Fitting an antibody to ferrous iron transport protein A

The surface this antibody covers is mostly loop, drawn from the N-terminal stretch of ferrous iron transport protein A from Betaproteobacteria, with neighbouring strand and helix residues completing the patch. All structures and binding effects here are computed, and none has been measured.

The target sequence: MAADPLHFPLPLAALDVPLRVVRLTASGNACERLAGMGLFPGCEVRLTQRQGGNLVVAVGNSRLALGRGLAQQVLVTSEPLSNSPEQS

The starting antibody Fv: VH: QVQLQESGPGLVKPSETLSLTCTVSGFSVSDSYWHWVRQAPGKGLEWLGVILNDGFTLYNTPFTSRLTISVDTSKNQFSLKLSSVTAADTAVYYCAREDDIYFDHWGQGTLVTVSS VL: EIVLTQSPDFQSVTPKEKVTITCRASQSVSYDLHWYQQKPDQSPKLLIKHASTLESGIPSRFSGSGSGTDFTLTINSLEAEDAATYYCQQLYPGISTFGQGTKLEIK

The predicted pose of the binder on its target:
Amino acid sequence: MAADPLHFPLPLAALDVPLRVVRLTASGNACERLAGMGLFPGCEVRLTQRQGGNLVVAVGNSRLALGRGLAQQVLVTSEPLSNSPEQS
Amino acid sequence: QVQLQESGPGLVKPSETLSLTCTVSGFSVSDSYWHWVRQAPGKGLEWLGVILNDGFTLYNTPFTSRLTISVDTSKNQFSLKLSSVTAADTAVYYCAREDDIYFDHWGQGTLVTVSS
Amino acid sequence: EIVLTQSPDFQSVTPKEKVTITCRASQSVSYDLHWYQQKPDQSPKLLIKHASTLESGIPSRFSGSGSGTDFTLTINSLEAEDAATYYCQQLYPGISTFGQGTKLEIK
């Protein structure tokens, strides 16, 4: 799928920039795993570290380690001016 | 063990589409992110874009209307199409593999000349 | 877009000398700055990843340092085969950019 310039997979984000989850492109168990970690549409996240293909993401007061494949299913934006996608 | 090789026509007429393929061996195209970089004669390196193994693409801003990158997992290849070329698109085109946000393997490069 | 500015653009050097090349980023890239060597008519070759980690197979006379916006590539006893153009690179955020290159020639 071609990317929306304002919305992109989490592994392509800058470090330490406030991001907002637009949607999860995952289905099934992966979507449930991400939601169980607190990653759902509308939440604020920040990419804090890259460690050998893994990402460390701050969500509120928590830090999550995500493999690149799982992280790539989290679509984010750094632009707060556009309307948020539907809340889930 | 990992090898990348660009292939495609070396001469393209203005206004036509430049089309290149990168053949990957020793590694599955499904297991990494894949990039195209070019270098005009005597100039520096210019990043064109990336494709993820699920087909997601991100292109450098000047190329968003003309560039298409695609992946063919059955052939272990990824490809570049650049439409409406001009002499400014004459360059050596490289394919590259990303490992942890750097390019650890590069193809040999292929010169594409845009000329009447 | 993050602009990477290298210095110098060109340097003529004598074998066995120490050579220092700098790269300045227009905004912080933390440690995510990488260095490549490109010899004439060859593809780039990764030298240093993550500011200071030497790639496997690269001679120990190469080293890197820096973080944030200011980075340095050092060659601690130049050999004739090091005549090449050197590029710094960052990949994310968003789009990748390269420095404009630093060409080293042997006197």

Heavy- and light-chain residues carry the prefixes H: and L:, numbered sequentially along each chain, and target residues have no prefix. Each round modifies the template, meaning the best design so far.

Round 1 makes H:p.Asn53Tyr in CDR-H2, where the asparagine hydrogen-bonds to Gln72 on a target helix. This yields a binder predicted to grip far less firmly than the template. No reliable pose emerges, but a bulky ring probably cannot reproduce the short amide's bond.

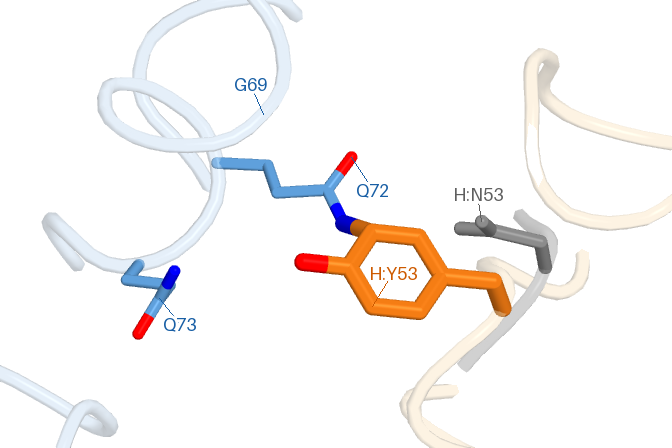
H:p.Asn53Tyr beside Gly69, Gln72 and Gln73, with the old side chain gray, the new one orange and target residues blue. Throughout, dashed lines are the polar contacts of just the one model drawn; the text goes by what most predictions agree on, which may be fewer bonds.

Round 2 pairs H:p.Asp31Arg in CDR-H1 with L:p.Ile95Leu in CDR-L3. Neither original residue touches the target steadily. The pair's predicted effect is to reduce binding sharply relative to the template. The variant cannot be placed with confidence, and the contacts neither explain the loss nor single out a culprit.

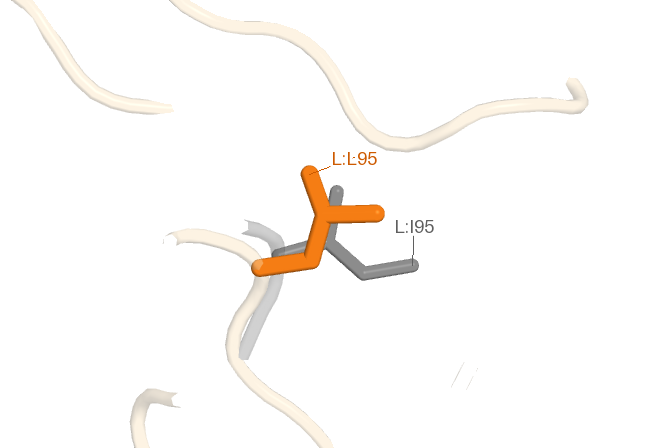
L:p.Ile95Leu laid onto the template's pose, with no target residue near enough to draw.

Round 3 tries L:p.Gly94Met at a CDR-L3 glycine that grazes Leu12. This form is predicted to perform worse than the template. Its contacts are uncertain, though the loop may need glycine's flexibility or lack room for a side chain.

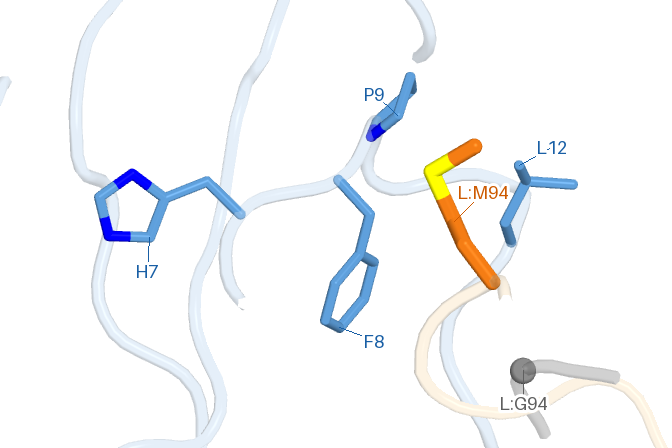
L:p.Gly94Met with target residues His7, Phe8, Pro9 and Leu12.

Round 4 introduces H:p.Leu52Asp in CDR-H2, where leucine rests against Pro9, Leu12 and Gln72. The resulting binder is expected to hold far less firmly than the template. There is no dependable pose, but burying a charge against nonpolar side chains is a likely cost.

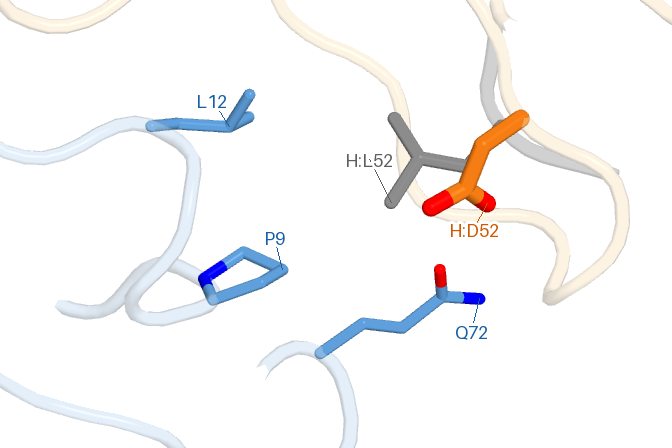
H:p.Leu52Asp laid onto the template's pose near Pro9, Leu12 and Gln72.

Round 5 combines H:p.Glu98Leu with L:p.Tyr92Val. The CDR-H3 glutamate forms a salt bridge with Arg68, while the CDR-L3 tyrosine lies against Leu12 and Arg50. Their computed effect is to weaken binding relative to the template. With the new arrangement unresolved, the lost charge, the lost ring or both could be responsible.

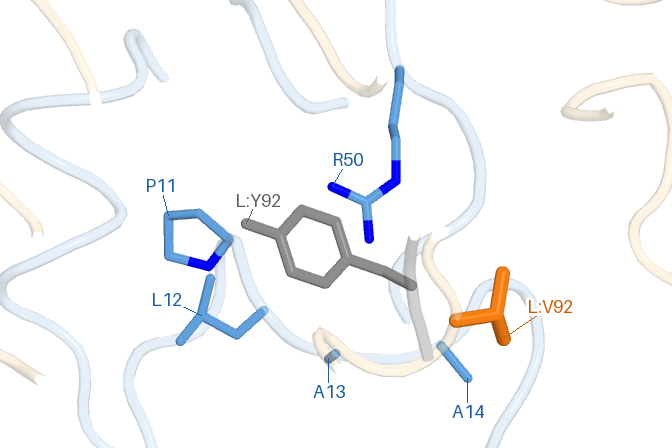
L:p.Tyr92Val laid onto the template's pose near Pro11, Leu12, Ala13, Ala14 and Arg50.

Round 6 makes H:p.Tyr33Gly in CDR-H1, where tyrosine contacts Pro11 and Arg68 and hydrogen-bonds to Gln72. In the model, this form performs far worse than the template. It has no trustworthy pose, plausibly because glycine supplies neither the ring's packing surface nor its hydroxyl.

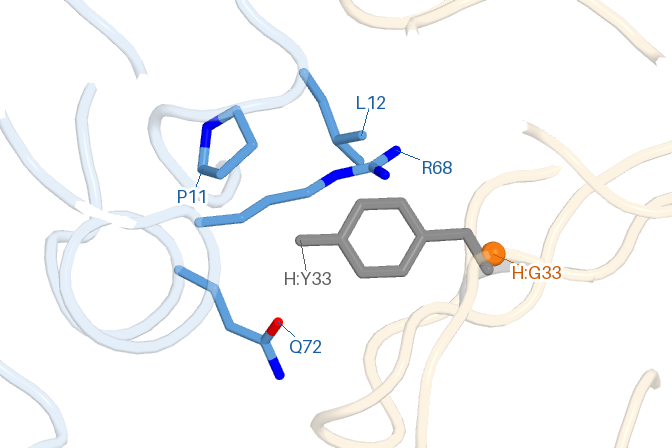
H:p.Tyr33Gly laid onto the template's pose among Pro11, Leu12, Arg68 and Gln72.

Round 7 joins H:p.Phe56Tyr in CDR-H2 with L:p.Ser30Val in CDR-L1. The phenylalanine meets Ala3, Phe8, Pro9 and Leu12, and the serine only brushes Leu15. Together they yield a binder predicted to grip more firmly, which becomes the template.

H:Tyr56 stays against Pro9 and Leu12 and adds a hydrogen bond to the His7 backbone. L:Val30 settles against Leu15, as does its neighbour L:Tyr31. Both the added hydroxyl and the nonpolar cover for Leu15 could help, but their contributions cannot be separated.

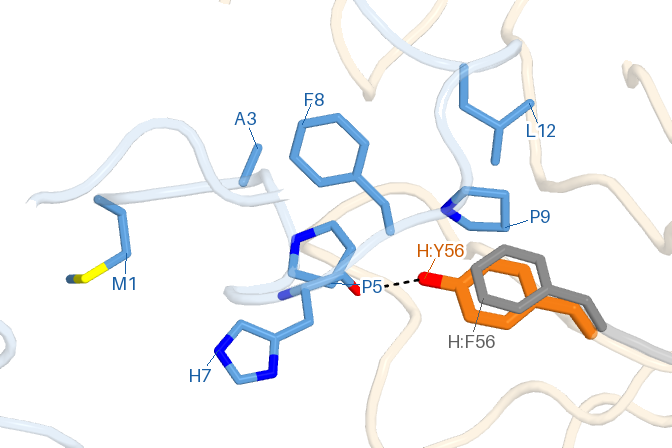
H:p.Phe56Tyr with target residues including Ala3, His7, Phe8, Pro9 and Leu12.

Round 8 combines H:p.Leu58Ala, at a CDR-H2 leucine that skims Leu12, with L:p.Tyr31Arg, at the CDR-L1 tyrosine now resting on Leu15. The predicted effect is to reduce binding relative to the template. H:Ala58 only grazes Ala3, and L:Arg31 finds no lasting partner. Less nonpolar packing may be the cause, though neither substitution is isolated here.

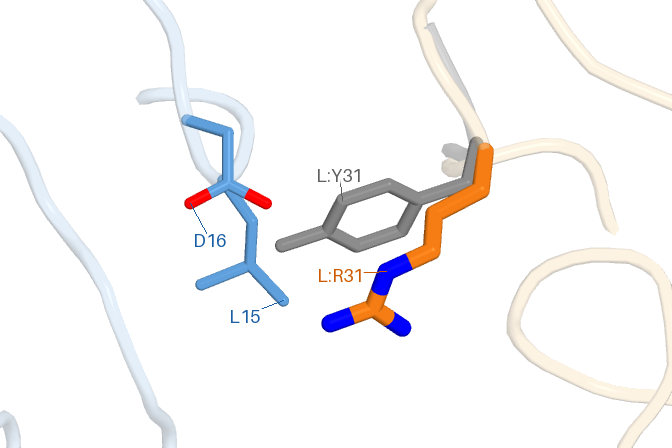
L:p.Tyr31Arg near Leu15 and Asp16, with the old binder laid onto the new pose.

Round 9 tries H:p.Ile101Leu in CDR-H3, where isoleucine leans on Arg50 in a target strand. This form is computed to perform worse than the template. Its placement is uncertain, but since the two side chains are isomers, shape probably matters more than hydrophobicity alone.

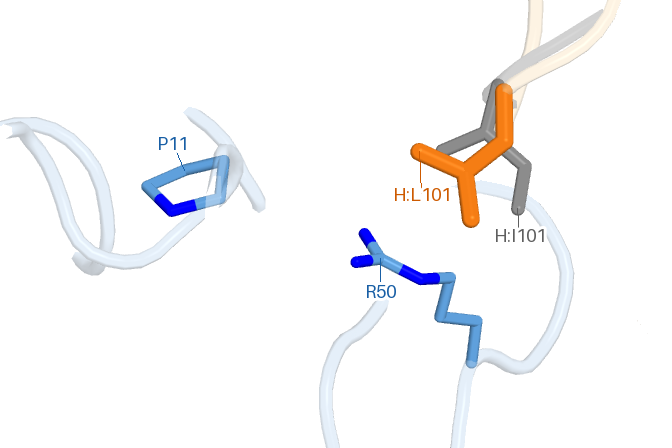
H:p.Ile101Leu laid onto the template's pose beside Pro11 and Arg50.

Round 10 makes H:p.Tyr33Asp, replacing the ring that touches Pro11 and Arg68 and bonds to Gln72. This gives a binder predicted to grip far less firmly than the template. No convincing pose appears. As with glycine, the missing ring seems the likely problem, and a negative charge near Arg68 apparently cannot compensate.

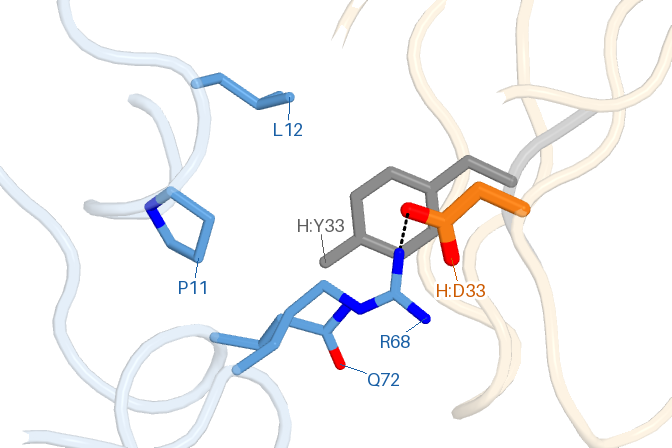
H:p.Tyr33Asp with target residues Pro11, Leu12, Arg68 and Gln72.

Round 11 introduces L:p.Ser96Trp at a CDR-L3 serine with no stable target contact. Its predicted effect is to improve binding, and it joins the template. The tryptophan reaches Leu12, suggesting that its large indole covers nonpolar surface beyond serine's reach.

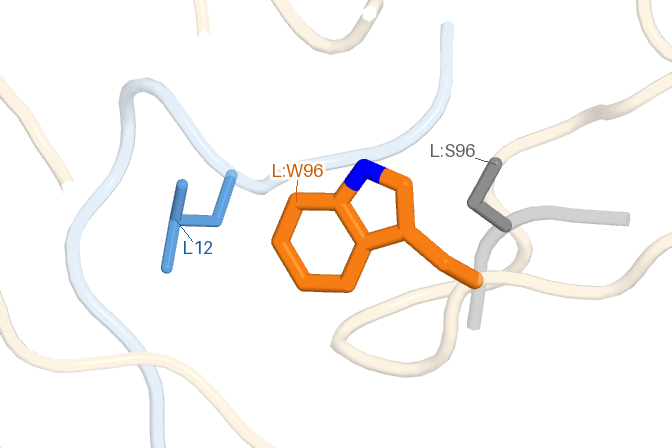
L:p.Ser96Trp beside target residue Leu12.

Round 12 repeats H:p.Ile101Leu on the updated template, where isoleucine still leans on Arg50. The leucine form is again predicted to perform worse. It keeps the Arg50 contact, but L:Tyr31 loses a hydrogen bond that it makes to the Arg50 backbone in the template. Altered branching may therefore disturb the fit of the other chain.

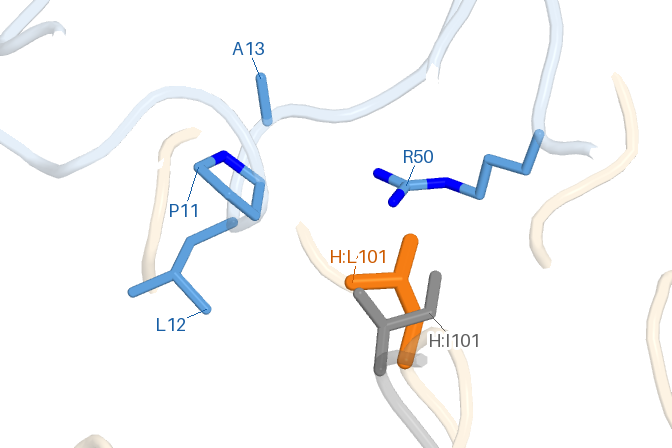
H:p.Ile101Leu with target residues Pro11, Leu12, Ala13 and Arg50.

Round 13 makes L:p.Tyr31Lys, replacing the tyrosine that covers Leu15 and bonds to the Arg50 backbone. The resulting binder is expected to hold less firmly than the template. Lysine makes no persistent contact, so the loss of those interactions plausibly matters in this template.

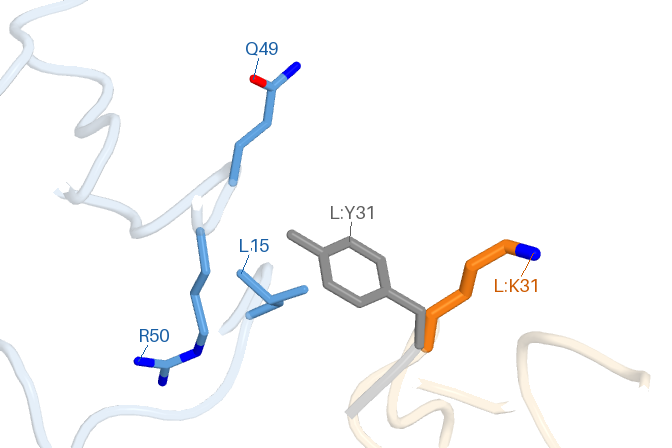
L:p.Tyr31Lys with target residues Leu15, Gln49 and Arg50.

Round 14 tries L:p.Pro93His in CDR-L3, where proline sits against Phe8, Ala14 and Val17. The computed effect is to strengthen binding, and the substitution is carried forward.

Histidine keeps those contacts, adds Ala13 and hydrogen-bonds to the Ala14 backbone. The backbones of L:His93 and L:Gly94 both bond to that of Leu12, while framework residue H:Thr61 gains a bond to Asp4. Proline restricts the backbone and lacks an amide hydrogen, so replacing it probably helps the two loops pair up.

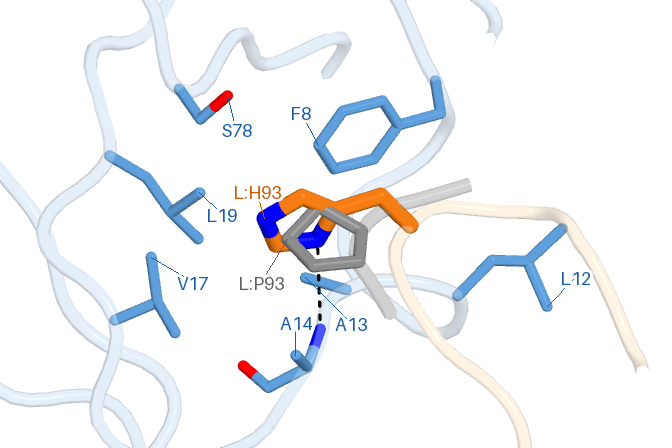
L:p.Pro93His with target residues including Phe8, Leu12, Ala13, Ala14 and Val17.

Round 15 makes L:p.Tyr31Arg alone, with the tyrosine still engaging Leu15 and the Arg50 backbone. This form is predicted to perform about on a par with the template and is not kept. Arginine has no steady partner, and L:Tyr92 loses its contact with Val17. The contacts do not explain why this is tolerated when lysine is not, although the template has changed in between.

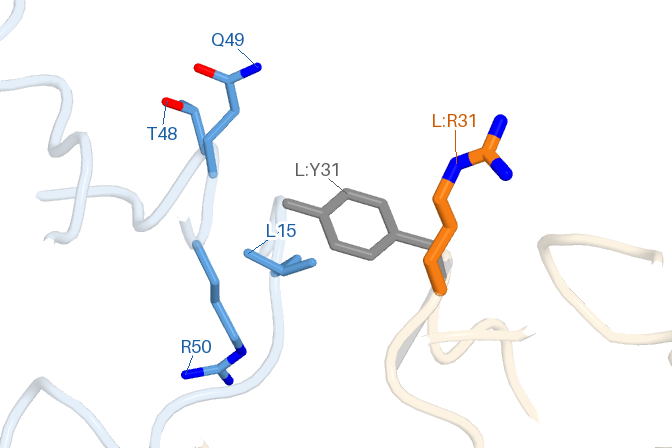
L:p.Tyr31Arg with target residues Leu15, Thr48, Gln49 and Arg50.

Round 16 introduces H:p.Leu58Ile at a leucine now lying against Pro5. It yields a binder predicted to grip about as firmly as the template, which stays unchanged. Isoleucine only brushes Pro9 and Leu12, suggesting that exact shape matters little here.

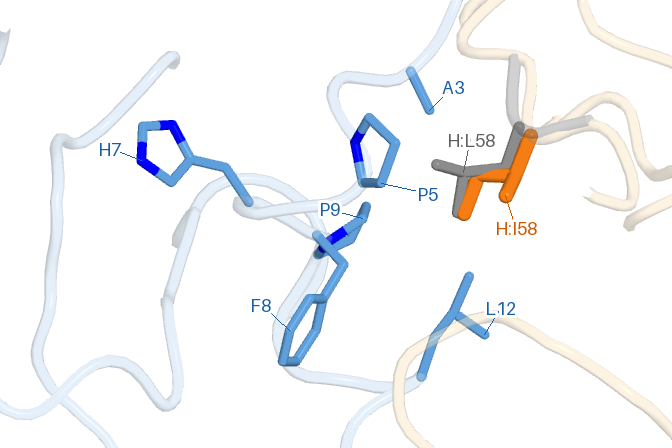
H:p.Leu58Ile with target residues including Pro5, Pro9 and Leu12.

The best design overall comes from round 14 and carries H:p.Phe56Tyr, L:p.Ser30Val, L:p.Ser96Trp and L:p.Pro93His. It is predicted to bind far better than the starting antibody, with a confidently modelled interface.

Its sequence: VH: QVQLQESGPGLVKPSETLSLTCTVSGFSVSDSYWHWVRQAPGKGLEWLGVILNDGYTLYNTPFTSRLTISVDTSKNQFSLKLSSVTAADTAVYYCAREDDIYFDHWGQGTLVTVSS VL: EIVLTQSPDFQSVTPKEKVTITCRASQSVVYDLHWYQQKPDQSPKLLIKHASTLESGIPSRFSGSGSGTDFTLTINSLEAEDAATYYCQQLYHGIWTFGQGTKLEIK

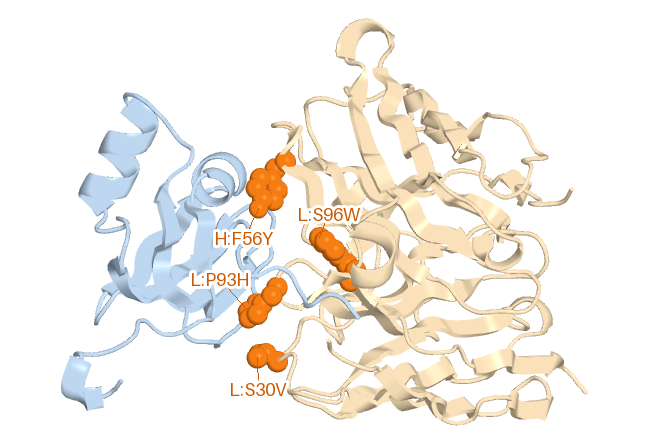
The whole final complex, with the target pale blue, the binder pale orange and side chains that differ from the start as orange spheres.

For this target, the predictions favor polar partners for the helix and nonpolar cover for the N-terminal loops. At the helix, H:Tyr33, H:Asn53 and H:Asp54 hydrogen-bond to Gln72, and acidic H:Glu98 pairs with Arg68. Over the loops, hydrophobic H:Leu52 meets Pro9 and a large aromatic at L:96 covers Leu12. H:Tyr56 and L:Val30, favored as a pair, lie against Pro9 and Leu15 respectively. L:His93 and L:Gly94 bond to the target's backbone, while Arg50 takes packing from branched H:Ile101 and a salt bridge from L:Asp32.

The predictions argue against removing the ring at H:33, putting an acid at H:52, adding bulk at H:53 or L:94, and swapping H:Ile101 for leucine. Positive charge at L:31 brings no predicted gain and can be costly, so tyrosine remains the safer choice, whereas H:58 accepts either leucine or isoleucine.